The target is a DUF488 domain-containing protein from a Chloroflexota bacterium.

Target sequence: MKNHSPEAIYTIGVYGYGEAAFFAALQAHGIDLFVDIRRRRGMRGARYKFVNSSYLRAKLASLGIDYAHLLELAPTPRIRSLQDLVDQQQRLQRRSDRQDLCKEYVHEYKRDILRVYKRKPERKFVAKDALIRARQLADIPDAQPVLRPALFCVEGEPRACHRSLAAAEIAKQLGVEVKHIVAS

Starting minibinder: QSRSFSSSSAELRRQLREFLEAYENVQEQYADLRREAGEEDRADIEEQFRENLASLSRRLRAILAAARAQ

All structures and binding effects here are computed, not measured, and may be mistaken.

How does Y30W compare with the starting design, our template? Tyr30, on the binder's first helix, hydrogen-bonds to the target's His69 and packs against Leu71.

Result: It probably underperforms by a wide margin. No reliable pose emerges, perhaps because the larger ring does not fit.

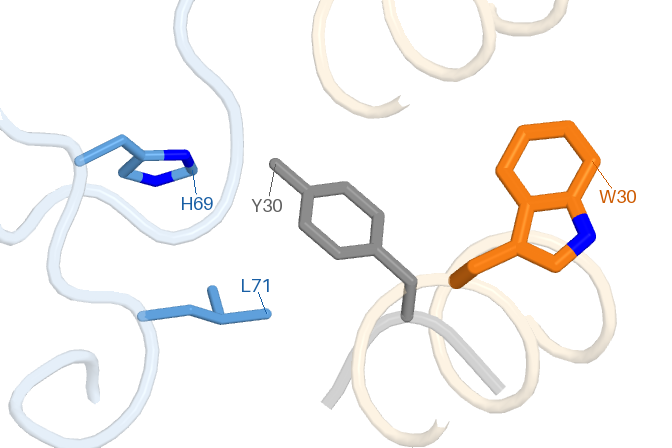
Y30W beside target His69 and Leu71, with the old side chain gray, the new one orange and target residues blue. Each close-up shows one of several predicted models, with close polar atoms joined by dashes; the discussion ignores those that don't recur across predictions.

If only gains in binding count, does E21S qualify? Glu21, in the first helix, just grazes the target's Arg133.

Result: It qualifies, with predicted binding up, and becomes the template. Ser21 hydrogen-bonds to Arg133, so a short polar side chain may fit better here.

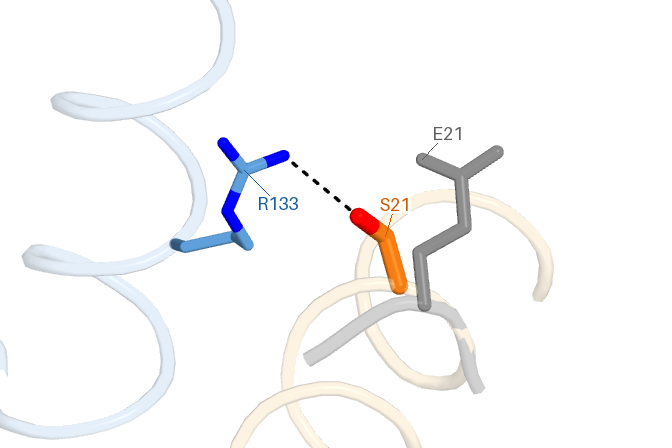
E21S beside target Arg133.

What does E18Q/N52K do to binding? Glu18, in the first helix, rests on the target's Ile132 near the like-charged Asp142. Asn52, in the second, packs against target Leu137.

Result: Predicted binding is sharply reduced, with no dependable pose. Lys52 may be unwelcome near the target's arginines, but the two mutations cannot be separated.

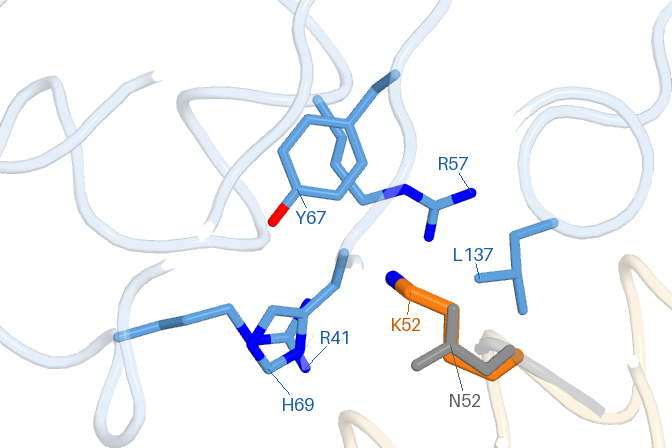
N52K, overlaid on the earlier pose, with target Arg41, Arg57 and Leu137.

Is Q15H/E18F a stronger binder? Gln15, in the first helix, hydrogen-bonds to the target's Asp142, while Glu18 lies against Ile132.

Result: No, it is predicted to be much weaker. Phe18 packs on target Asp129 and Ile132, but His15 hardly reaches Gln136 or Asp142. The binder's Arg14 and Ser21 also lose their polar links, which the added packing may not repay.

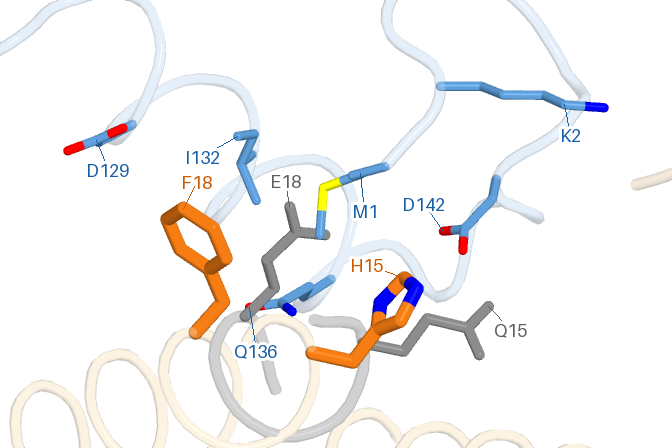
Q15H/E18F with target Asp129, Ile132, Gln136 and Asp142.

How does E18R measure up? It reverses the charge that Glu18 holds near the target's Asp142.

Result: It probably matches the template, which stays. Arg18 forms a salt bridge with Asp142 and packs on target Ile132 and Gln136. The binder's Arg58 loses its bridge to Asp139, possibly cancelling the gain.

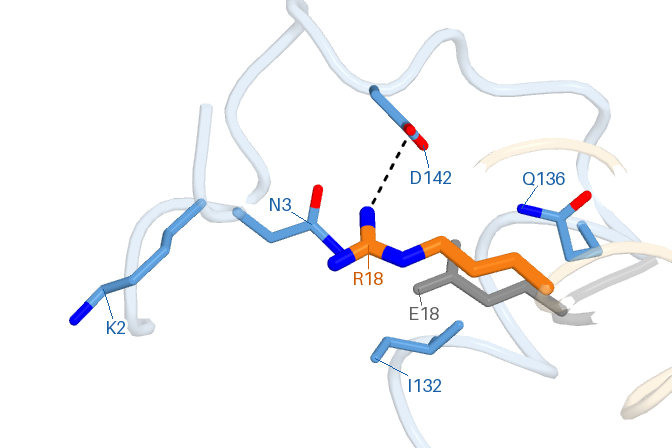
E18R with target Ile132, Gln136 and Asp142.

Does S55I earn a place by improving binding? Ser55, in the second helix, hydrogen-bonds to the backbone of target Leu137.

Result: It doesn't; predicted binding is flat. Ile55 gives up that bond for packing on Leu137 and Asp139, apparently an even trade.

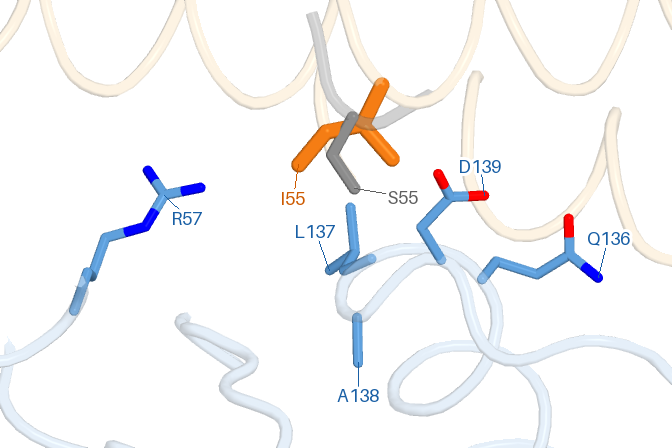
S55I with target Leu137 and Asp139.

What is the consequence of Q48E? Gln48, in the second helix, leans on the target's Arg41 and hydrogen-bonds to it and Ser53.

Result: Predicted binding is enhanced, and this becomes the template. Glu48 forms salt bridges with target Arg40 and Arg41, so an acid likely suits this positive loop. The binder's Tyr30 loses its bond to His69, suggesting that bond is dispensable.

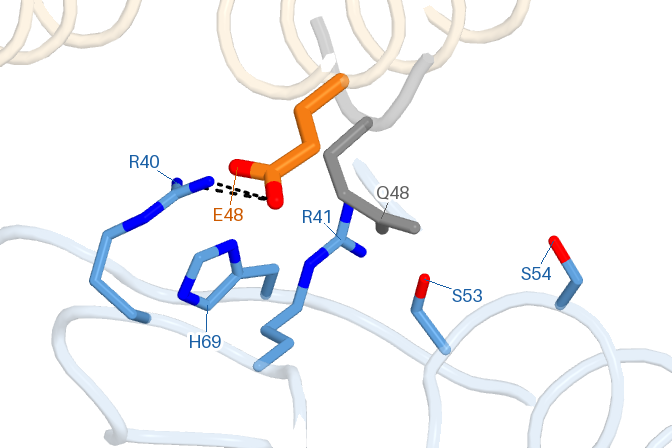
Q48E with target Arg40, Arg41 and Ser53.

Does A22N/R58H bind more tightly? Ala22, in the first helix, touches the target's Arg133 and Gln136. Arg58, in the second, forms a salt bridge with Asp139.

Result: Yes, it is predicted to be stronger, and both mutations join the template. Asn22 hydrogen-bonds to target Gln136 and the backbone of Arg133, and packs on Arg133 and Leu137. His58 rests on Asp139 and hydrogen-bonds to it. The binder's Gln15 now also bonds to Gln136. This polar network plausibly helps, though either mutation could be responsible.

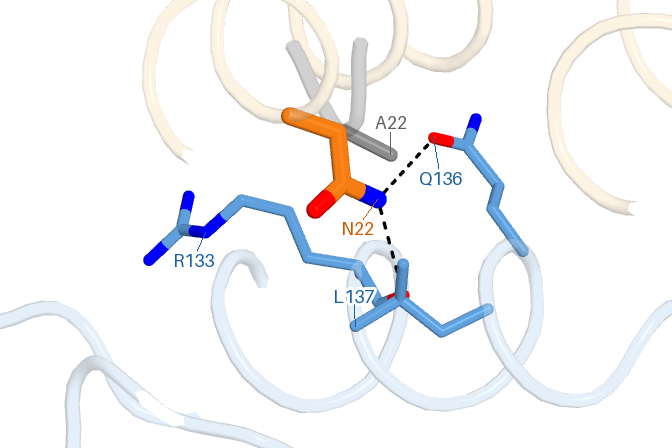
A22N with target Arg133, Gln136 and Leu137.

How does Q29E fare against the template? Gln29, in the first helix, packs against the target's Leu71.

Result: It probably falls far short, and no trustworthy pose is found. A negative charge may be poorly tolerated against a leucine and close to target Glu72.

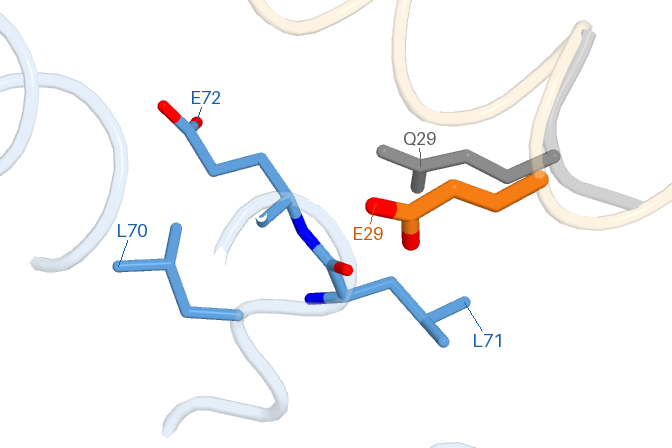
Q29E, overlaid on the earlier pose, with target Leu70, Leu71 and Glu72.

Would L33Q pass a screen for better binding? Leu33, one turn further along, packs on the target's Arg39 and Leu71.

Result: It wouldn't; predicted binding drops steeply and the pose becomes uncertain. A polar amide is likely a poor substitute for leucine in this greasy contact.

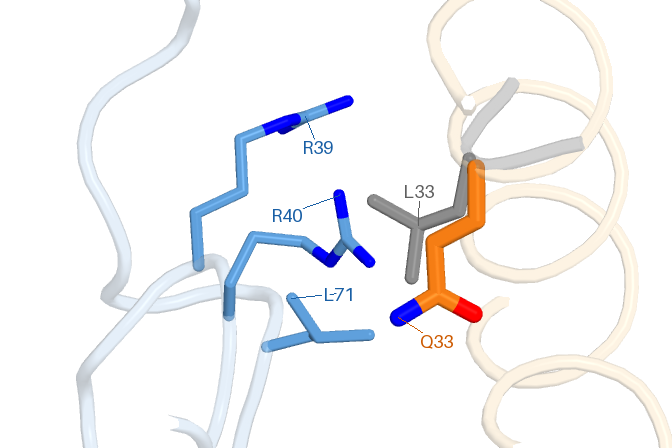
L33Q, overlaid on the earlier pose, with target Arg39, Arg40 and Leu71.

What effect does R3D/E18I have? Arg3, in a binder loop, makes no lasting contact. Glu18 now packs on target Ile132 and the like-charged Asp129, and forms a salt bridge with Arg133.

Result: Predicted binding is essentially unaltered, so the template stays. Asp3 makes no steady contact either, and Ile18 keeps the packing. Losing both an attraction and a repulsion may even out.

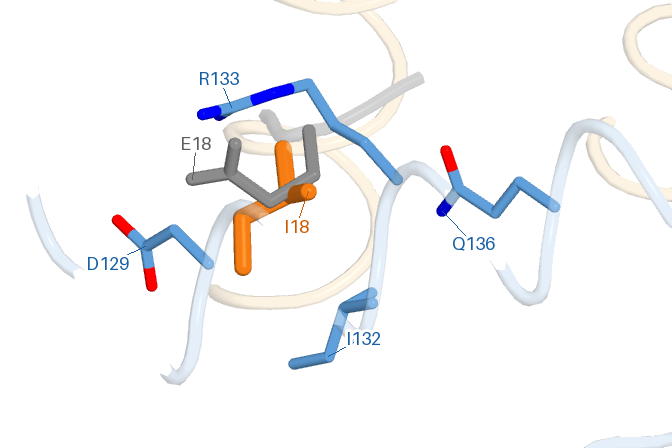
E18I with target Asp129, Ile132 and Arg133.

Is N22L a stronger binder? Asn22 hydrogen-bonds to the target's Gln136 and Arg133 backbone, and touches Leu137.

Result: No, it is expected to be far weaker. Leu22 packs on all three but cannot make those hydrogen bonds, and the binder's Gln15 loses its bonds to Gln136. With similar size and different chemistry, the swap suggests that the amide matters.

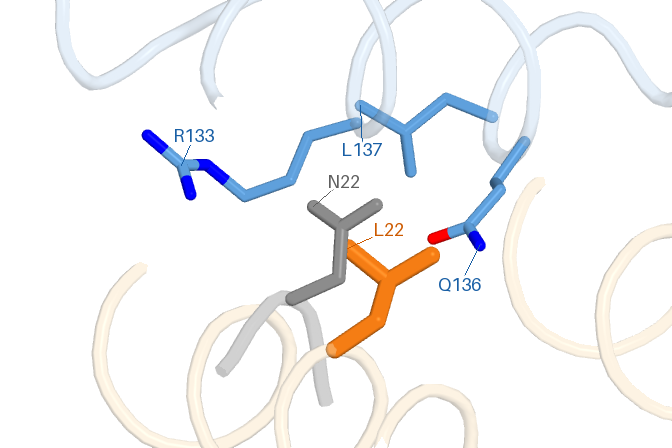
N22L with target Arg133, Gln136 and Leu137.

Where does N25Y/Y30M stand against the template? In the first helix, Asn25 only brushes the target's Glu72 and Arg133, while Tyr30 packs on Leu71.

Result: It probably trails badly. Tyr25 hydrogen-bonds to the backbone of Leu71 and Glu72 and packs on Glu72 and Arg133, but Met30 finds no steady contact. Binder Gln15 also lets go of Gln136. These losses may outweigh the gains, though neither mutation is tested alone.

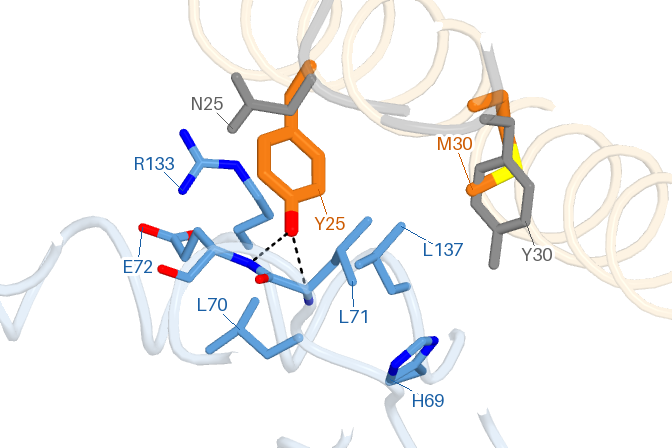
N25Y/Y30M with target Leu71, Glu72 and Arg133.

Does E11D/E36Y qualify as an improvement? Both sit in the first helix, where Glu11 has no stable partner and Glu36 forms a salt bridge with the target's Arg39.

Result: It doesn't; predicted binding falls sharply, leaving no credible pose. Removing the charge opposite Arg39 is the likelier cause, but Asp11 cannot be ruled out.

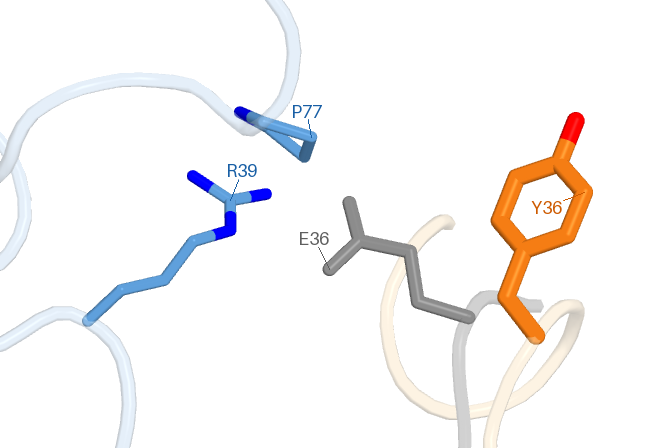
E36Y, overlaid on the earlier pose, with target Arg39 and Pro77.

What does R59K mean for binding? Arg59, in the second helix, packs on target Gln136 and Asp139 and forms salt bridges with Asp139 and Asp142.

Result: Predicted binding is about the same, and Arg59 stays. Lys59 loses Asp139 but keeps the Gln136 packing and the Asp142 bridge, which seem to be enough.

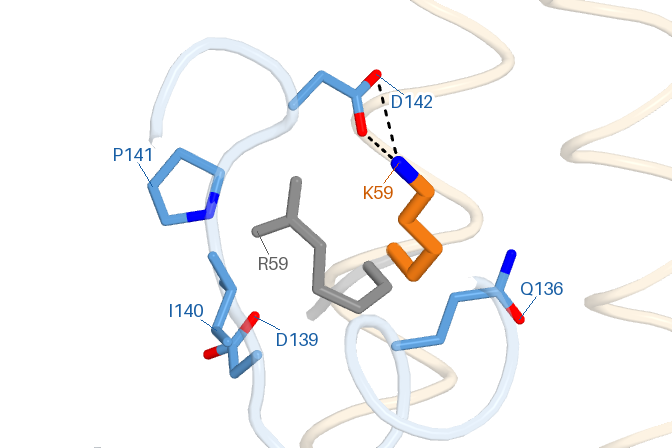
R59K with target Gln136, Asp139 and Asp142.

Does R59Y bind more strongly? It puts a neutral ring where Arg59 meets the target's Gln136, Asp139 and Asp142.

Result: No, it is predicted to be much weaker. Tyr59 still packs on Gln136 but offers Asp142 only a hydrogen bond. Since lysine is tolerated, positive charge is probably what this acidic loop needs.

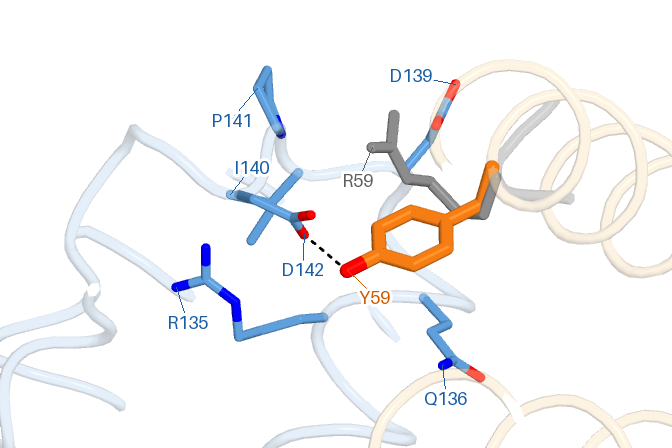
R59Y with target Gln136, Asp139 and Asp142.

The best design is the template from round eight, carrying E21S/A22N/Q48E/R58H. It has a confidently modelled interface and is predicted to bind far better than the starting design.

Final sequence: QSRSFSSSSAELRRQLREFLSNYENVQEQYADLRREAGEEDRADIEEEFRENLASLSHRLRAILAAARAQ

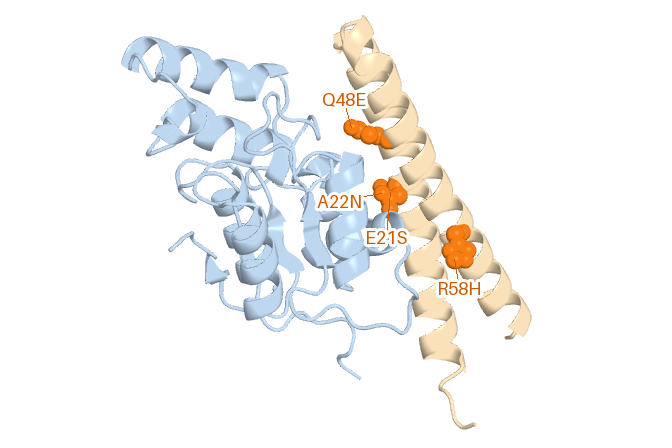
The whole final complex, with the target pale blue, the binder pale orange and side chains that differ from the start as orange spheres.

So what does this target want? The predictions favor matching charges on two loops. The binder's Glu36, Asp41 and Glu48 pair with target Arg39, Arg40 and Arg41, and Glu51 meets the helical Arg57. Opposite the acidic loop, binder position 59 should be arginine or lysine, with His58 bonding to target Asp139.

Along the target helix bearing Arg133, Gln136 and Leu137, they favor hydrogen bonding from the binder's Asn22 and Gln15, with packing from Asn52 and Leu56. Serine is preferred to glutamate at 21, although its bond to Arg133 is absent from the final model. Around target Leu71, they favor the binder's neutral Gln29, aromatic Tyr30 and hydrophobic Leu33. Binder positions 18 and 55 allow some variety.

The predictions argue against an acid at 29, tryptophan at 30, a polar amide at 33, leucine at 22 and a neutral ring at 59. Each of these alone brings a large predicted loss.